# Designing an antibody against a non-heme iron oxygenase ferredoxin subunit

How does an antibody grip a surface crowded with negative charge? This site on the ferredoxin subunit of a non-heme iron oxygenase from Actinomycetota mixes aspartates and glutamates, which are costly to bury without partners, with aromatic and aliphatic side chains that call for close packing. Every structure and binding effect described here is predicted by computation, not measured.

Target sequence: MAWKAIADLDQLEEGDMMLVQLGEPVCIVRLYEDEVVAVHNTCTHQQQPLNEGYLQDDDTLICPAHNSRFDLRTGEPIGIPAVTPIPVYACKIEDGAIWVDMEQQLNDAAIPHKPYH

Starting antibody Fv: VH: EVQLQESGPSLVKPSQTLSLTCSVTGDGVSFPIISWIRKFPGNKLEYMGYIRRDGDTTYHPSLKSRISITRDTSKNQHYLQLSSVTTEDTATYYCANGNLRYWGEGTLVTVSA VL: DIVLTQSPATLSVTPGDSVSLSCRASQSVSNILHWYQQKSHESPRLLIKYATTLMSGIPSRFSGSGSGTDFTLSINSVETEDFGMYFCQQSESDPKTFGGGTKLEIK

Numbering is sequential along each chain, and antibody residues are marked heavy or light. Each design is made from the working design, the best so far, and compared with it.

## Leucine in place of heavy Val29

Problem. Heavy Val29, in CDR-H1, packs against target Tyr54 and Ile62. With leucine here, how well is the antibody predicted to bind?

Solution. Far less well than before. No reliable pose emerges, perhaps because the longer side chain does not fit this hydrophobic patch. Valine stays.

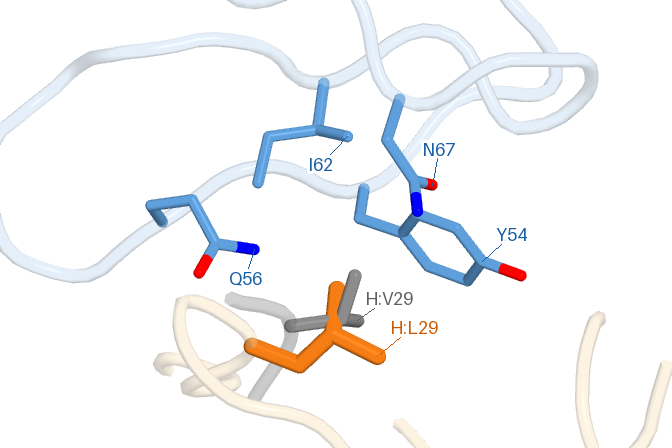
Leucine in place of heavy Val29 near target Tyr54 and Ile62, with the old side chain gray, the new one orange and target residues blue. In every panel, a dashed line is a polar contact in that particular model; the description keeps to bonds found in a majority of the models.

## Alanine in place of light Ser56

Problem. Light Ser56, in CDR-L2, hydrogen-bonds to target Glu52 through both backbone and side chain. Should the alanine design be considered a downgrade?

Solution. Yes, a large predicted downgrade, with the antibody's placement left uncertain. Alanine lacks a hydroxyl and is probably a poorer neighbour for the carboxylate. Serine stays.

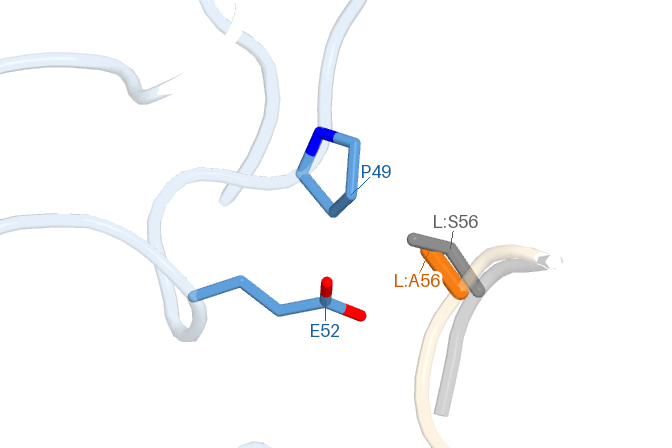
Alanine in place of light Ser56, near target Pro49 and Glu52.

## Leucine in place of heavy Gly28, phenylalanine in place of heavy Tyr102

Problem. Heavy Gly28, in CDR-H1, only grazes target Gln56, Ile62 and Arg69. Heavy Tyr102, in CDR-H3, packs on target Tyr54 and hydrogen-bonds to the target's Glu52 backbone. Do these edits reduce the hold on the target?

Solution. Yes, the predicted hold is greatly reduced, and no dependable pose remains. Leucine may crowd the loop and phenylalanine lacks the hydroxyl, but this design cannot separate the effects. Neither edit is kept.

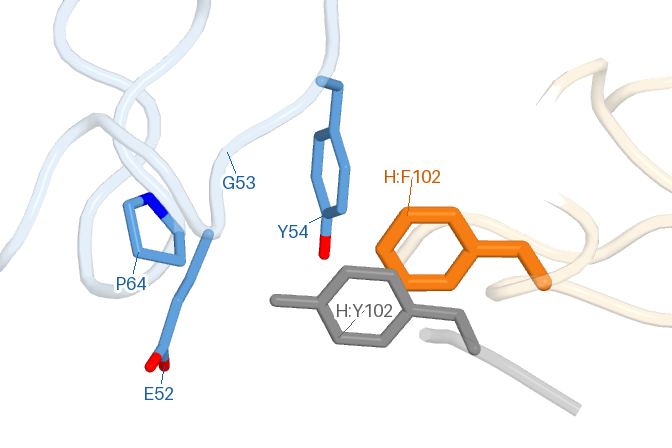
Phenylalanine in place of heavy Tyr102, near target Glu52, Gly53 and Tyr54.

## Arginine in place of heavy Val29

Problem. Heavy Val29 rests on target Tyr54 and Ile62. How does arginine here change binding?

Solution. It severely erodes predicted binding, leaving no convincing pose. Although the site is acidic overall, this patch is nonpolar and probably ill suited to a long, charged side chain. The edit is dropped.

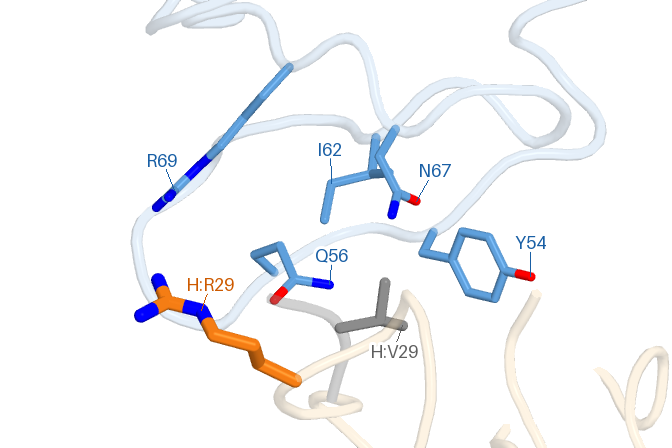
Arginine in place of heavy Val29, near target Tyr54, Ile62 and Arg69.

## Tryptophan in place of light Tyr50

Problem. Light Tyr50, in CDR-L2, packs on target Leu12 and Met18 and hydrogen-bonds to target Asp16. How does the tryptophan design compare in predicted affinity?

Solution. It outperforms its parent and becomes the working design. Tryptophan keeps both packing partners and trades the Asp16 bond for one to the target's Gln11 backbone. Its broader ring plausibly covers the patch better. Elsewhere, some contacts shift: heavy Ile33 meets target Glu14, while light Ser30 loses its bond to target Gln11.

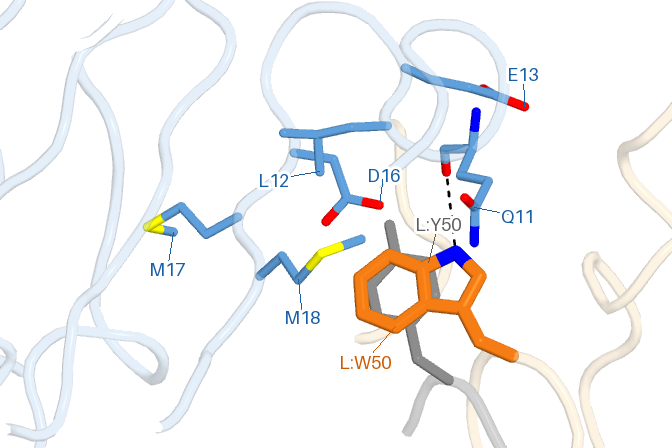
Tryptophan in place of light Tyr50, near target Gln11, Leu12, Asp16 and Met18.

## Proline in place of heavy Val29

Problem. Heavy Val29 now packs on target Tyr54. With proline here, how well is the antibody expected to bind?

Solution. Much less well. Proline still touches Tyr54, although heavy Ile33 loses target Glu14. Its ring may constrain the loop unfavourably. Together with leucine and arginine, it suggests that valine's particular shape matters, and valine stays.

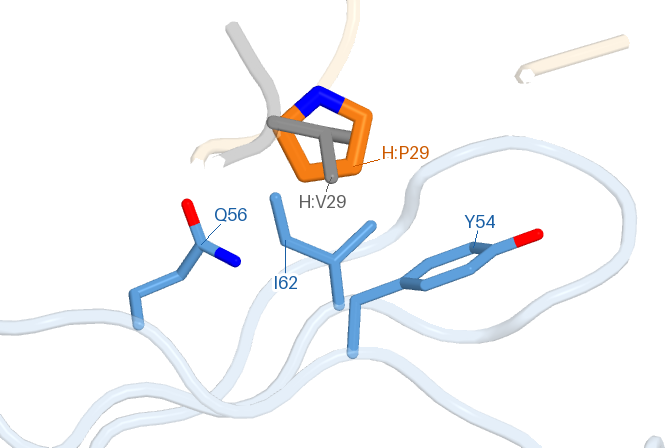
Proline in place of heavy Val29, near target Tyr54, Gln56 and Ile62.

## Leucine in place of heavy Ile33

Problem. Heavy Ile33, in CDR-H1, lies against target Glu14. Is the leucine design a downgrade?

Solution. Yes, a steep one in the prediction. Leucine hardly reaches Glu14, but so small a loss seems an incomplete explanation. Isoleucine's branch near the backbone may also support the loop. It stays.

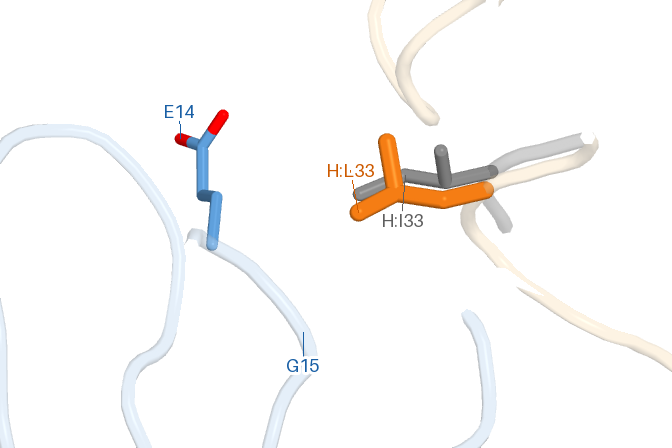
Leucine in place of heavy Ile33, near target Glu14 and Gly15.

## Lysine in place of light Ile32, arginine in place of light Lys96

Problem. Light Ile32, in CDR-L1, packs on target Gln11, and light Lys96, in CDR-L3, forms a salt bridge with target Glu13. Do these edits loosen the hold?

Solution. No, the predicted hold is about the same. The new lysine packs on target Asp10 and Gln11 and forms a salt bridge with Asp10, while arginine keeps the Glu13 bridge. Gains and costs may cancel. The pair is not carried forward.

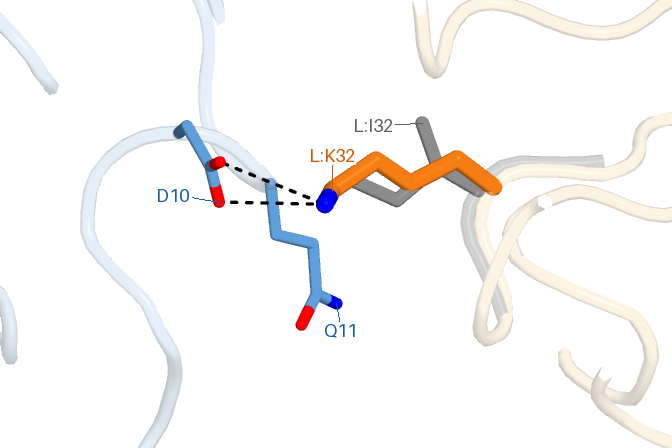
Lysine in place of light Ile32, near target Asp10 and Gln11.

## Histidine in place of heavy Gly98

Problem. Heavy Gly98, in CDR-H3, has no lasting contact with the target. How does histidine here change binding?

Solution. It leaves predicted binding roughly as is. Histidine finds no steady partner either, and heavy Ile33 loses target Glu14 at no evident net cost. There seems to be room here, but no gain, so glycine stays.

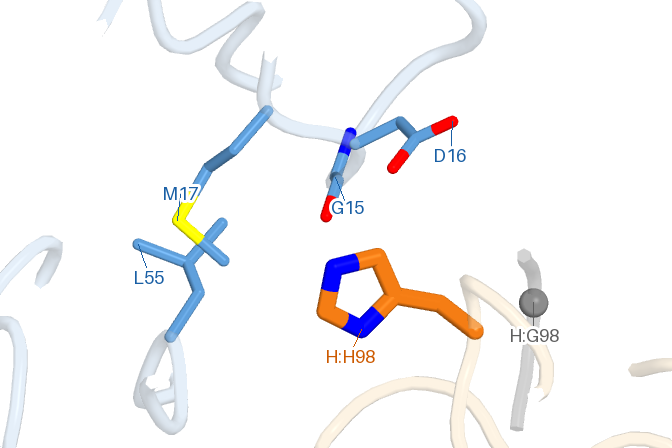
Histidine in place of heavy Gly98, near target Gly15, Asp16, Met17 and Leu55.

## Leucine in place of light Ile32

Problem. Light Ile32 sits against target Gln11. How does the leucine design compare in predicted affinity?

Solution. It falls far short of the working design and is dropped. Leucine still packs on Gln11, so the contacts do not explain the loss.

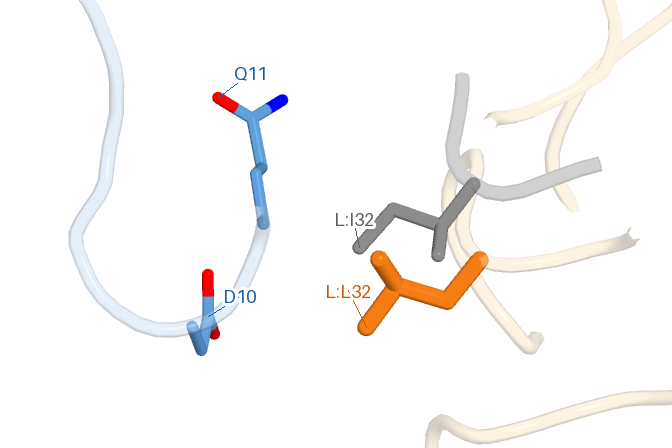
Leucine in place of light Ile32, near target Asp10 and Gln11.

## Glycine in place of heavy Ile34

Problem. Heavy Ile34, in CDR-H1, makes no steady target contact. With glycine here, how well is the antibody predicted to bind?

Solution. Far less well. Glycine makes no steady contact either, and light Ser56 even gains a backbone bond to target Glu52. The likely cost is internal, since removing a bulky side chain can unsettle a loop. Isoleucine stays.

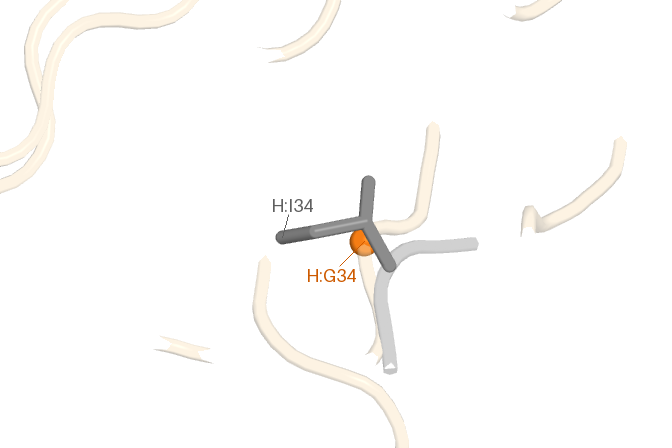
Glycine in place of heavy Ile34, with no target residue close enough to draw.

## Glycine in place of heavy Asn99

Problem. Heavy Asn99, in CDR-H3, packs on and hydrogen-bonds to target Asp16. Does the glycine design count as a downgrade?

Solution. Yes, a major predicted downgrade, with no trustworthy pose. Removing the amide probably deprives the target of a polar partner and loosens the loop. The edit is dropped.

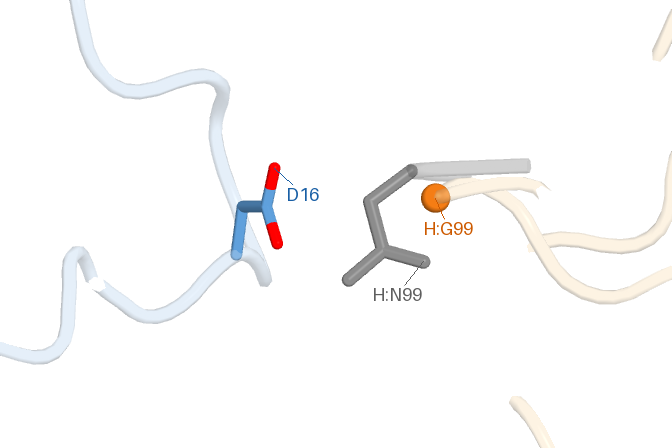
Glycine in place of heavy Asn99, near target Asp16.

## Lysine in place of light Ile32

Problem. Light Ile32 contacts target Gln11. Does lysine here, with light Lys96 unchanged, reduce the hold?

Solution. No, the predicted hold becomes firmer, and this is the new working design. Lysine packs on target Asp10 and Gln11, forms a salt bridge with Asp10 and hydrogen-bonds to its backbone. It probably succeeds by keeping the packing while adding a complementary charge, which leucine cannot do. The comparison also suggests that arginine at light position 96 offsets this benefit in the earlier pair.

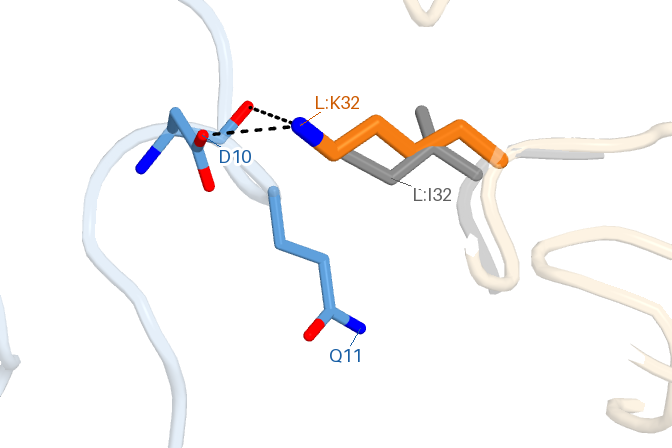
Lysine in place of light Ile32, beside target Asp10 and Gln11.

## Phenylalanine in place of heavy Arg53, glutamine in place of heavy Asn99

Problem. Heavy Arg53, in CDR-H2, packs on target Glu14 and Tyr32, bonds to the backbone of target Leu31 and Asp57, and forms a salt bridge with target Asp59. Heavy Asn99 bonds to target Asp16. How do these edits change binding?

Solution. They boost predicted binding, and both enter the working design. Phenylalanine gives up the polar contacts and packs on target Tyr32 and Asp57. Glutamine reaches the target's Glu14 backbone with a hydrogen bond and packs on target Gly15 and Asp16. Heavy Pro32 and Ile33 also settle against target Tyr32, while heavy Arg101 loses its bridge to target Glu52. Better packing may outweigh the lost charge pairs, but neither edit can be credited alone.

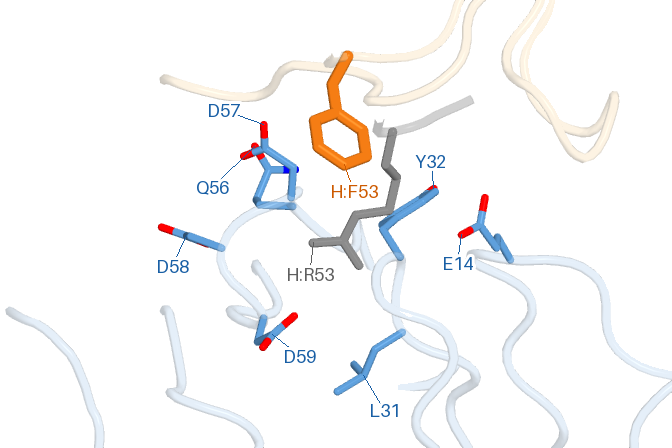
Phenylalanine in place of heavy Arg53, near target Tyr32, Asp57 and Asp59.

## Phenylalanine in place of heavy Tyr102

Problem. Heavy Tyr102 packs on target Tyr54 and bonds to the target's Glu52 backbone. How does phenylalanine alone compare in predicted affinity?

Solution. It closely matches the working design, which keeps tyrosine. The hydrogen bond goes but the packing remains, so the ring seems to matter more than the hydroxyl. This points to leucine at heavy position 28 as the trouble in the earlier pair, although the background differs.

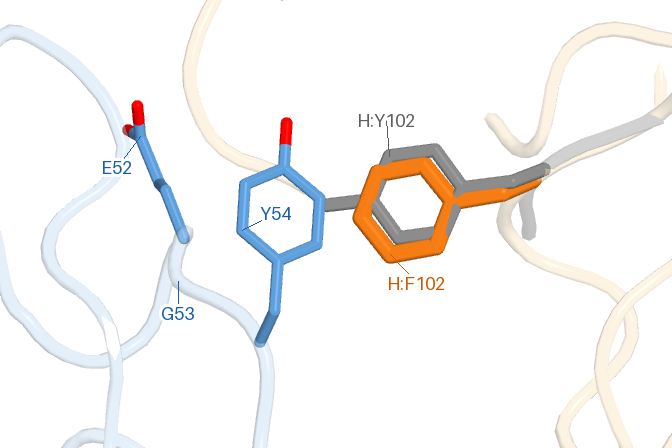
Phenylalanine in place of heavy Tyr102, beside target Glu52, Gly53 and Tyr54.

## Serine in place of heavy Arg52

Problem. Heavy Arg52, in CDR-H2, forms a salt bridge with target Glu14. With serine here, how well is the antibody expected to bind?

Solution. Much less well, and its position on the target becomes uncertain. Short, neutral serine cannot replace the bridge, which probably helps anchor the antibody. Arginine stays.

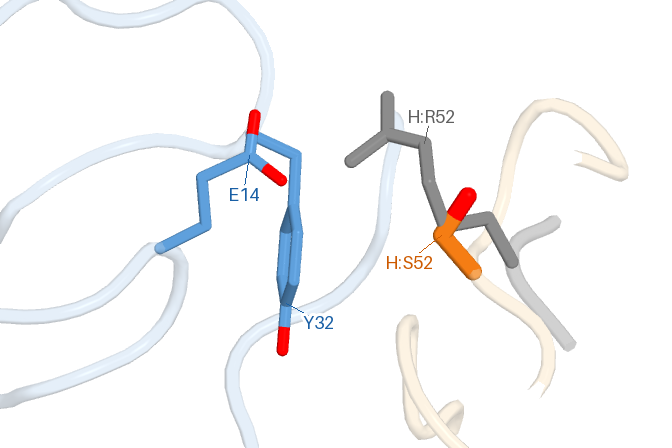
Serine in place of heavy Arg52, laid onto the earlier design's pose near target Glu14 and Tyr32.

## The resulting design

The best design carries light Trp50, light Lys32, heavy Phe53 and heavy Gln99. It is predicted to bind far better than the starting antibody, with a confidently modelled interface.

Final sequence: VH: EVQLQESGPSLVKPSQTLSLTCSVTGDGVSFPIISWIRKFPGNKLEYMGYIRFDGDTTYHPSLKSRISITRDTSKNQHYLQLSSVTTEDTATYYCANGQLRYWGEGTLVTVSA VL: DIVLTQSPATLSVTPGDSVSLSCRASQSVSNKLHWYQQKSHESPRLLIKWATTLMSGIPSRFSGSGSGTDFTLSINSVETEDFGMYFCQQSESDPKTFGGGTKLEIK

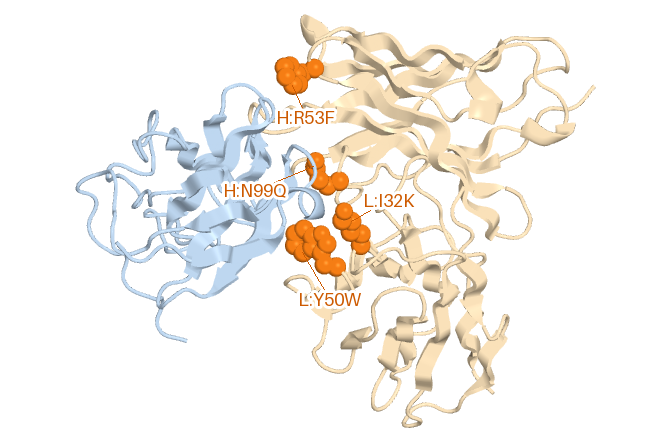
The whole final complex, with the target pale blue, the antibody pale orange and the side chains that differ from the start as orange spheres.

## What this target wants from a binder

The predictions favor positive charges placed directly against the target's acidic stretch: light Lys32 at Asp10, light Lys96 at Glu13, heavy Arg52 at Glu14 and light Lys49, never varied, at Asp16. They also favor small, polar light Ser56 beside target Glu52, and an amide at heavy position 99 near target Asp16.

Elsewhere they favor fitted packing. Target Met18 suits the broad ring of light Trp50, and target Tyr54 suits heavy Val29 with tyrosine or phenylalanine at heavy position 102. Target Tyr32 accepts heavy Phe53, tested only together with heavy Gln99.

They disfavor replacing heavy Val29 with a longer, charged or backbone-constraining residue, putting leucine at heavy position 33 or light position 32, and probably adding bulk at heavy Gly28. They also disfavor stripping side chains from heavy Arg52, heavy position 99 or heavy Ile34, even though the last makes no steady contact with the target.